# Side-chain swaps in a minibinder for UPF0102 protein F960_02398

The target is the Acinetobacter UPF0102 protein F960_02398, or possibly one domain of it.

Target sequence: MTKKLGDWGEEKAVNVLKQGGYQVLAQNYFSRYGEIDIIALYEQSLLFIEVKTRSKTGYGSANEVISKSKQSKIIKTALCFLENNPQYSDFACQFDVICIDFYQDVAKKVQQDMSKLIYDLEWVENAFTLDQELFTL

Starting minibinder, 91 residues: DKLSELERKLREKLRELRREGEPKEFRVRIGDVEIFVIAEPGDETVVIKLQFSLDGVPFESIKLFINDEVDNDRIVERVKRVVERVLEEAQ

Co-folded model of the target and the binder:
Amino acid sequence: MTKKLGDWGEEKAVNVLKQGGYQVLAQNYFSRYGEIDIIALYEQSLLFIEVKTRSKTGYGSANEVISKSKQSKIIKTALCFLENNPQYSDFACQFDVICIDFYQDVAKKVQQDMSKLIYDLEWVENAFTLDQELFTL
Amino acid sequence: DKLSELERKLREKLRELRREGEPKEFRVRIGDVEIFVIAEPGDETVVIKLQFSLDGVPFESIKLFINDEVDNDRIVERVKRVVERVLEEAQ
Repeated sequence: MTKKLGDWGEEKAVNVLKQGGYQVLAQNYFSRYGEIDIIALYEQSLLFIEVKTRSKTGYGSANEVISKSKQSKIIKTALCFLENNPQYSDFACQFDVICIDFYQDVAKKVQQDMSKLIYDLEWVENAFTLDQELFTL
Repeated sequence: DKLSELERKLREKLRELRREGEPKEFRVRIGDVEIFVIAEPGDETVVIKLQFSLDGVPFESIKLFINDEVDNDRIVERVKRVVERVLEEAQ
């Protein structure tokens, strides 16, 4: 269920990006530090995107704040991507979050058919920024 | 109450969007924050774009993609919650 829901959420995020004219460069990009769910390109900007799926039931859906530790891992992974792809070294970089909120009560009525889930998507641009702390130990 | 102008304008623009199928936009000010709102049709969605500015300088940009089967009252409530969150964080 959880992995299947995460894959579904990434699919929805990719669709939104493509419809908006964004080029998806990578999905699930791994480094020794961590991973980035989606890397996308728009004009001269690279977007490093974390995708989250959340339940909007009355059972206390969690609002996840990306911890400083997780932010650090994402930033380090983005730097690895830039090292491996120097053609983008002069591009602006931004770190976005896409949240997909689904309604679990509707999902129970539809019974495991993910194509019929009612959901909303919230895209927060520049959810966090490259911090000077990475360059000063 | 502080969001009443936002709510009224958004309801009006959503009705126009459903009827006409064309992008609609408006601006509101809440305290020192100006909010530029665009409502437009998407792929089986209603798309709400929000840009928040202080003194003419944008500081937050959020896009909501909401299933087009969701009625306008629920869209308005979702937008109000996002705006409330952003305004609280800007303090």

The site centres on the target strand spanning Tyr119 to Val124, along with nearby loops and a helix bearing Val16 and Gln19. The binder's fourth strand pairs with this stretch through backbone hydrogen bonds, while its second helix offers arginines to the target's Asp101, Asp120 and Glu122.

Every structure and binding outcome here is computed rather than measured. Each step alters the best design so far, called the incumbent, and all swaps are in the binder.

Step 1. Problem: Binder Glu60 (fourth strand) and Glu69 (loop) graze target Val124 and Ile118, respectively. Binder Ile66 (fourth strand) rests on target Asp120, and binder Arg85 (second helix) forms a salt bridge with target Glu122. Could Glu60Phe, Ile66His, Glu69Ile and Arg85Tyr boost binding? Solution: No, predicted binding falls. The new Phe60, Ile69 and Tyr85 meet target Val124, Ile118 and Asn63, but His66 hardly reaches target Asp120 and the salt bridge disappears. The added packing may not repay those losses.

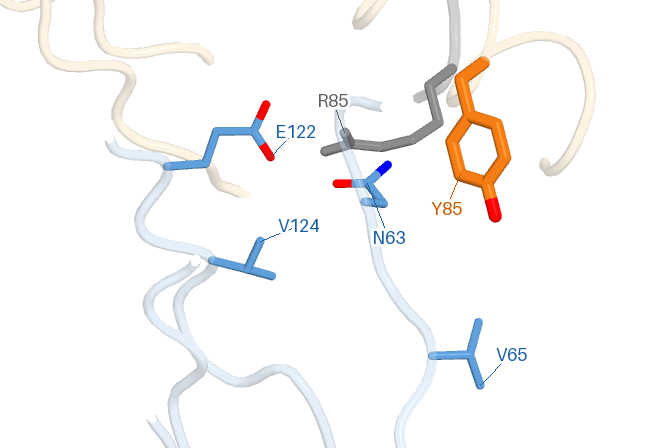
Arg85Tyr near target Asn63, Glu122 and Val124, with the old side chain gray, the new one orange and target residues blue. Throughout, dashed lines are the polar contacts of just the one model drawn; the discussion ignores those that don't recur across predictions.

Step 2. Problem: On the binder's fourth strand, Ile66 and Asn67 lie against target Asp120 and Ile118. What verdict would you give Ile66Arg with Asn67Leu? Solution: Strongly unfavourable; predicted binding drops far. The variant cannot be placed reliably on the target, so there are no contacts to explain the drop.

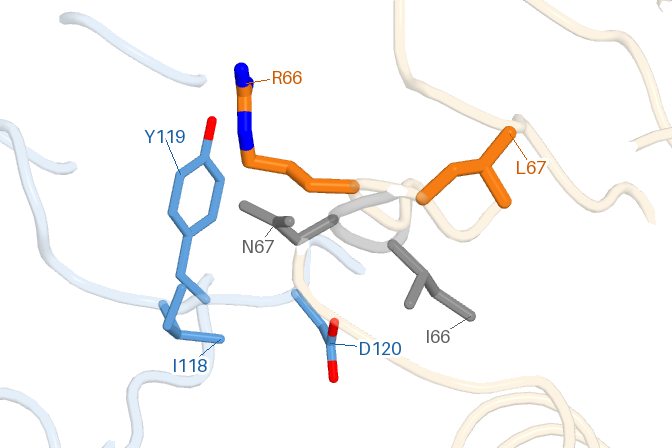
Ile66Arg and Asn67Leu, laid onto the earlier design's pose, beside target Ile118, Tyr119 and Asp120.

Step 3. Problem: Binder loop residue Asp43 touches target Gln19 and hydrogen-bonds to it. True or false: the Asp43Phe variant binds less tightly than the incumbent. Solution: False; it is predicted to bind more tightly and becomes the incumbent. Phe43 gives up the hydrogen bond but still leans on target Gln19. A broad ring plausibly covers this spot better, and it costs less to withdraw from water than a carboxylate.

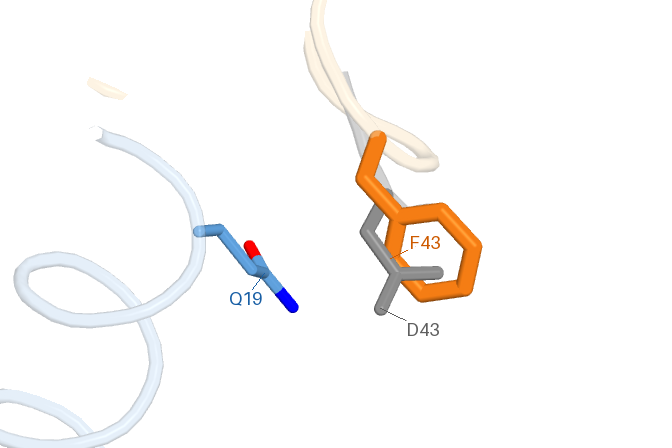
Asp43Phe beside target Gln19.

Step 4. Problem: On the binder's fourth strand, Glu60 grazes target Val124, while Ile62 contacts target Glu122 and Val124. On its second helix, Arg74 has no steady partner and Arg78 bridges to target Asp101, Asp120 and Glu122. Are Glu60Lys, Ile62Met, Arg74Ser and Arg78Pro together harmful or helpful? Solution: Very harmful, by prediction. Lys60, Met62 and Ser74 behave much like their predecessors, but Pro78 loses hold of the target. The missing salt bridges, perhaps with helix strain from proline, are likely causes, though no swap is isolated.

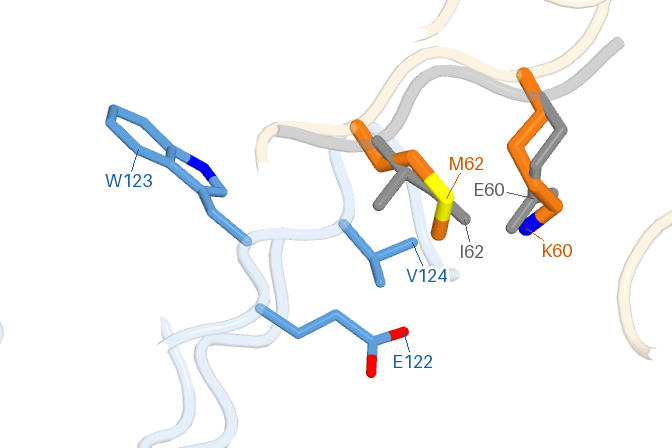
Ile62Met and Glu60Lys near target Glu122, Trp123 and Val124.

Step 5. Problem: Binder Glu60 only brushes target Val124, and binder loop residue Asp68 makes no lasting contact. After Glu60Arg and Asp68Glu, does the binder hold on more or less avidly? Solution: More avidly, the prediction suggests, and both swaps carry forward. Arg60 still just brushes target Val124 and Glu68 stays unengaged, so contacts do not explain the gain. A more positive charge may suit this acidic site.

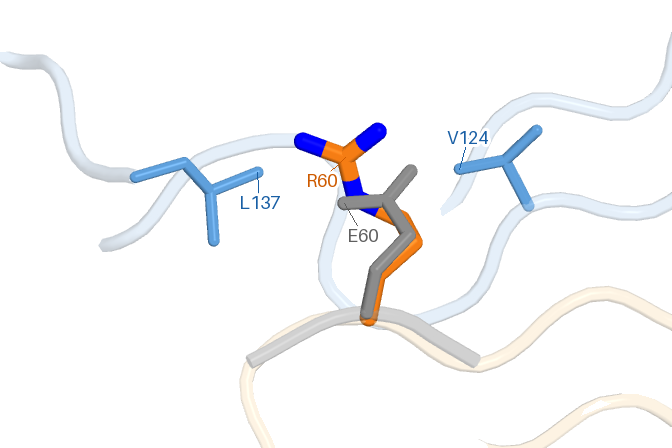
Glu60Arg with target Val124 and Leu137.

Step 6. Problem: Binder Arg78 bridges to target Asp101, Asp120 and Glu122, close to the like charge of target Lys56. Is the Arg78Lys version a better binder than the incumbent? Solution: No, they are predicted to be on par, and Arg78 stays. Lys78 merely rests against target Asp120. The bridges thus seem dispensable when a positive side chain remains, perhaps because repulsion from target Lys56 also eases.

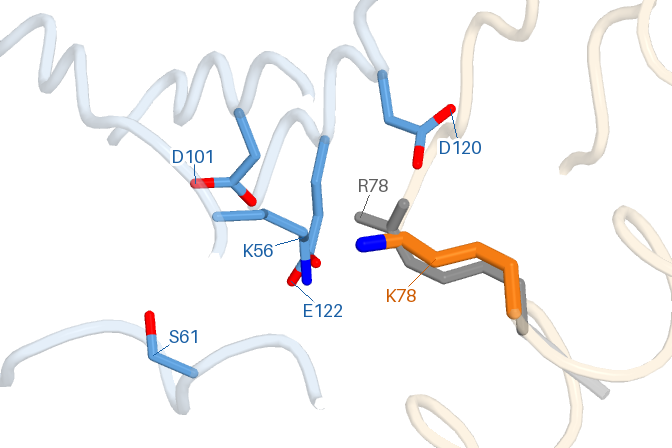
Arg78Lys among target Lys56, Asp101, Asp120 and Glu122.

Step 7. Problem: On the binder's fourth strand, Lys63 lies along target Trp123 and bridges to Glu125, while Phe65 nestles among target Val16, Leu121 and Trp123. On its second helix, Val82 grazes target Glu122 and Arg85 bridges to it. Could Lys63Glu, Phe65Leu, Val82Ala and Arg85Lys boost binding? Solution: No, predicted binding falls sharply. Glu63 and Leu65 keep their backbone bonds, but neither packs against target Trp123. Both salt bridges vanish, and binder Phe43 leaves target Gln19. Strand pairing alone appears insufficient.

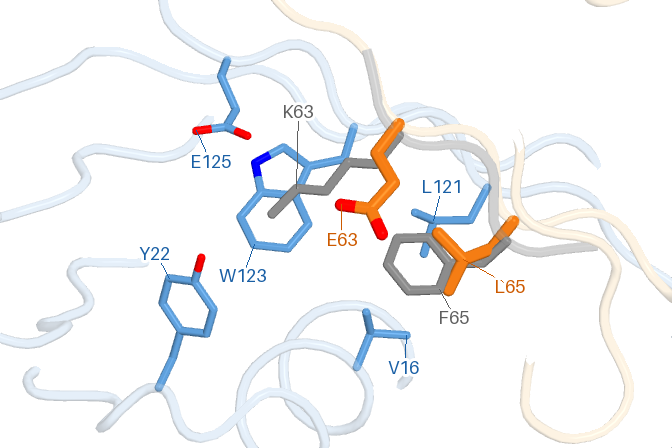
Phe65Leu and Lys63Glu near target Val16, Leu121, Trp123 and Glu125.

Step 8. Problem: Binder Lys63 engages target Trp123 and Glu125, and its neighbour Leu64 sits against target Glu122. What verdict would you give Lys63Tyr with Leu64Ile? Solution: Unfavourable; computed binding goes far down. Tyr63 contacts both partners but offers target Glu125 a hydrogen bond in place of a salt bridge. Ile64 only skims target Leu121. The lost charge pair, the altered branching at position 64, or both could be responsible.

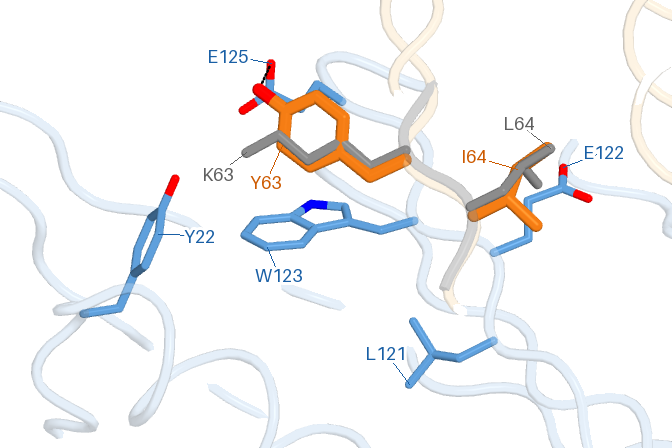
Lys63Tyr and Leu64Ile near target Leu121, Glu122, Trp123 and Glu125.

Step 9. Problem: Binder Arg60 grazes target Val124, and binder Phe65 covers target Val16, Leu121 and Trp123. From the second helix, Arg74 now hydrogen-bonds to target Tyr103 and Arg85 bridges to target Glu122. True or false: combining Arg60Met, Phe65Trp, Arg74Ile and Arg85Gln loosens binding. Solution: True, and greatly so in the prediction. Met60 settles on target Val124, Trp65 keeps the old partners, and Gln85 hydrogen-bonds to target Ser61. However, both helix interactions are lost, as is binder Phe43's contact, which may outweigh the additions.

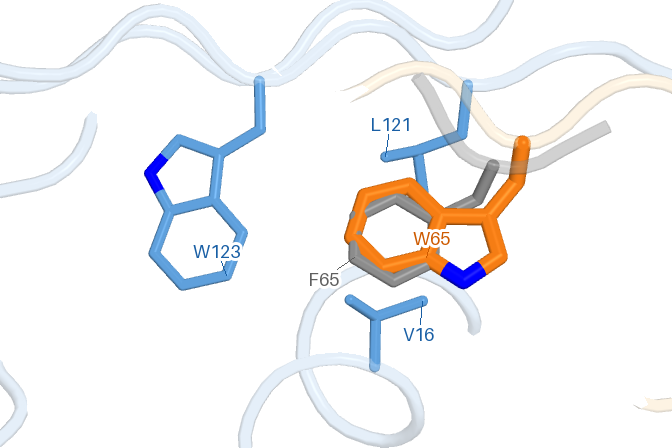
Phe65Trp with target Val16, Leu121 and Trp123.

Step 10. Problem: Arg81, on the binder's second helix, scarcely reaches target Tyr59. Is Arg81Trp harmful or helpful to the complex? Solution: Neither; it is predicted to be roughly neutral, and the incumbent stands. Trp81 lies against target Ala62, a contact that apparently brings little net benefit.

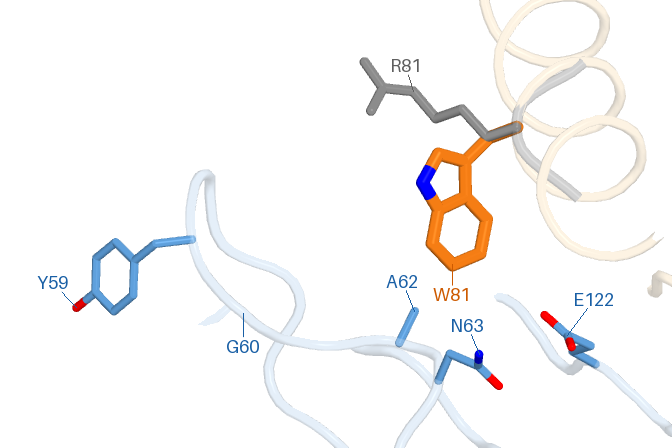
Arg81Trp near target Tyr59, Ala62 and Asn63.

Step 11. Problem: On the binder's strand, Phe65 covers the target's hydrophobic patch and Ile66 grazes target Asp120. On its helix, Arg74 bonds to target Tyr103 and Arg78 to the three target acids. After Phe65Ile, Ile66Tyr, Arg74Leu and Arg78Tyr, is binding more or less avid? Solution: Far less avid, by prediction, with no dependable binding geometry. Removing the ring at position 65 along with two positive charges may leave too little to orient the binder.

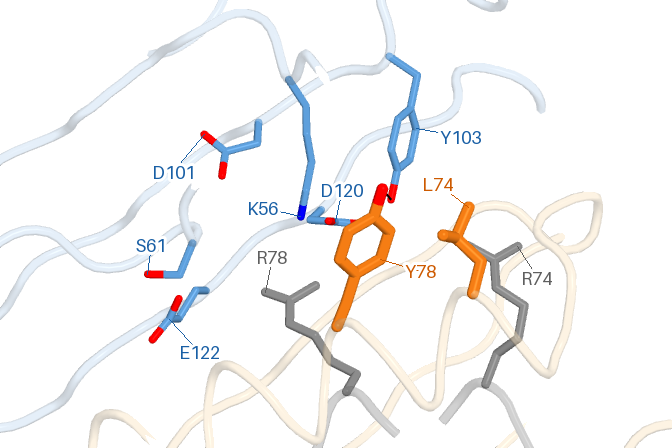
Arg78Tyr and Arg74Leu with target Asp101, Tyr103, Asp120 and Glu122.

Step 12. Problem: Binder Leu6 (first helix), Glu44 (loop) and Leu54 (third strand) lack steady target contacts, and Arg81 brushes target Tyr59. Do Leu6Phe, Glu44Gly, Leu54Arg and Arg81Pro make a better binder? Solution: Yes, this is the better predicted binder and the new incumbent. None of the new residues engages the target steadily. Elsewhere, binder Arg60 now presses on target Val124 and bonds to the backbone of target Asn126. Binder Arg78 adds packing against target Asp120, while binder Ile62 leaves target Glu122. The benefit looks indirect, perhaps a shift in seating, and cannot be assigned to one swap.

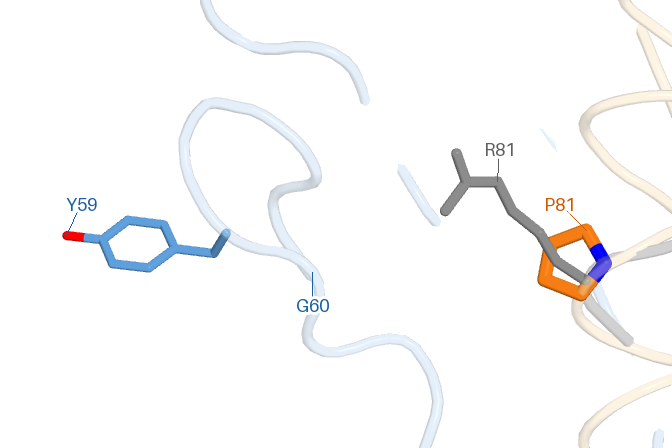
Arg81Pro with target Tyr59 and Gly60.

Step 13. Problem: Binder Arg60 lies on target Val124 and reaches the backbone of target Asn126. Could Arg60Tyr boost binding? Solution: No, it greatly reduces predicted binding. Tyr60 stays on target Val124 but hydrogen-bonds to target Asn63 instead. Binder Ser61 loses a hydrogen bond to target Glu125, and binder Arg78 its bridge to target Asp101, suggesting that the rigid ring disturbs the wider interface.

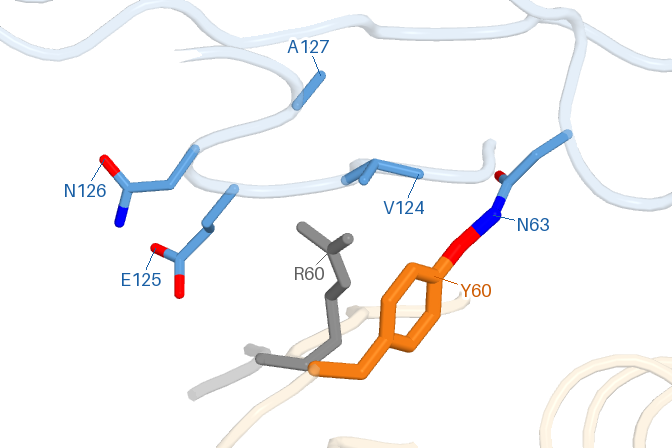
Arg60Tyr near target Asn63, Val124, Glu125 and Asn126.

Step 14. Problem: Starting again from binder Arg60, against target Val124 and Asn126, what verdict would you give Arg60Gln? Solution: Neutral; predicted binding is flat, and Arg60 remains. Gln60 bonds to the backbone of target Glu125, while binder Ser61 loses a hydrogen bond to that residue. Positive charge therefore seems optional here.

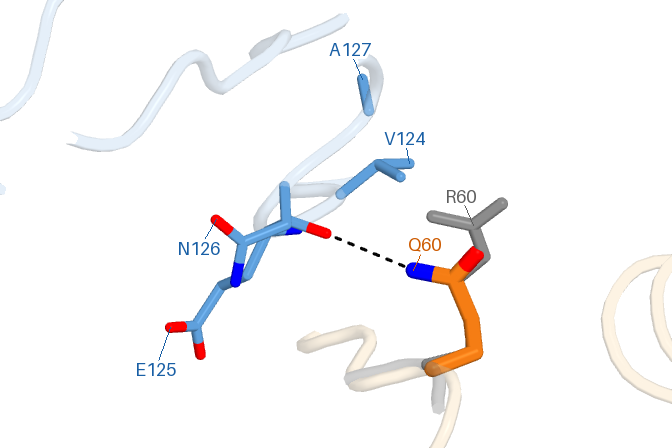
Arg60Gln beside target Val124 through Ala127.

Step 15. Problem: Arg60Lys replaces the same partner of target Val124 and Asn126. True or false: this variant binds less tightly. Solution: False; modelled binding is roughly equal, and the incumbent stays. Lys60 only skims target Val124 through Ala127. Binder Ser61 again loses its hydrogen bond, so that loss alone is unlikely to explain the tyrosine result.

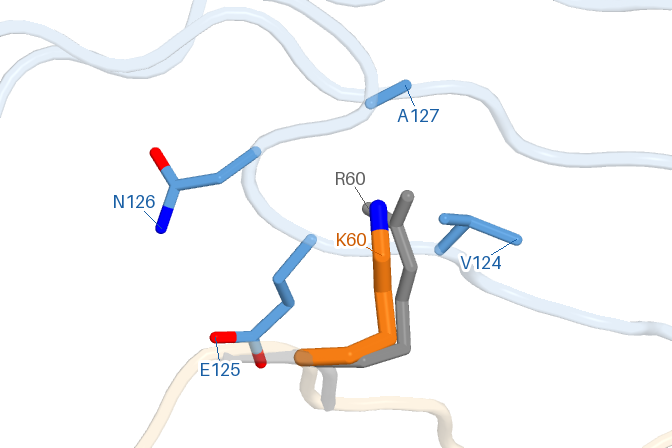
Arg60Lys beside target Val124 through Ala127.

Step 16. Problem: Binder Arg60 and Ile62 both contact target Val124, binder Phe65 covers the hydrophobic patch, and binder Arg85 bridges to target Glu122. Are Arg60Glu, Ile62Val, Phe65Asn and Arg85Lys harmful or helpful? Solution: They are predicted to be very harmful, and no trustworthy placement emerges. A small polar residue facing hydrophobic surface and an extra acid near an acidic site are plausible causes, but their effects cannot be separated.

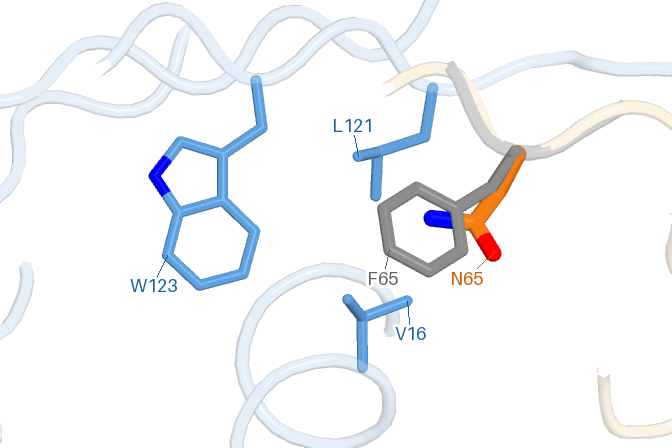
Phe65Asn, laid onto the earlier design's pose, with target Val16, Leu121 and Trp123.

The best design comes from step 12 and is predicted to bind far better than the start, with a confidently modelled interface. It carries Leu6Phe, Asp43Phe, Glu44Gly, Leu54Arg, Glu60Arg, Asp68Glu and Arg81Pro.

Final sequence: DKLSEFERKLREKLRELRREGEPKEFRVRIGDVEIFVIAEPGFGTVVIKLQFSRDGVPFRSIKLFINEEVDNDRIVERVKPVVERVLEEAQ

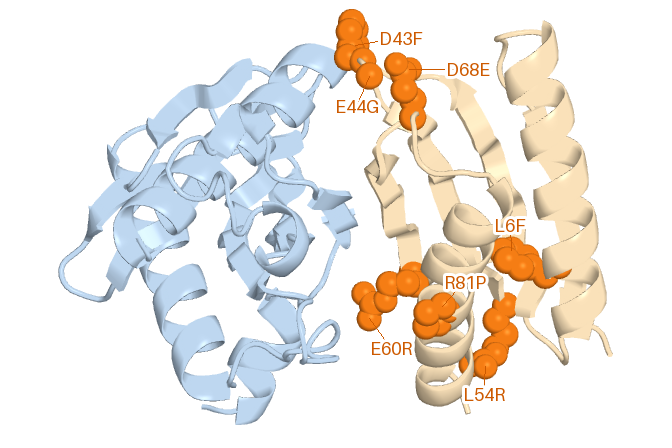
The whole final complex, with the target pale blue, the binder pale orange and side chains that differ from the start as orange spheres.

For this target, the predictions favour a binder strand whose Ser61, Lys63 and Phe65 pair with the backbone of target Glu125, Trp123 and Leu121. Binder Lys63 adds a salt bridge, Phe65 covers the hydrophobic patch, and Ile62 and Leu64 supply aliphatic packing. Every variant altering position 63, 64 or 65 fares far worse, although none changes one alone.

Around that strand, the predictions favour phenylalanine over aspartate at binder position 43, and a long, flexible polar residue at 60, whether arginine, glutamine or lysine. They also favour positive residues facing the target's acids: arginine or lysine at 78 and, less certainly, arginine at 85. They argue against tyrosine at 60, and against combinations that strip those helix charges or disturb the side chains of the pairing strand.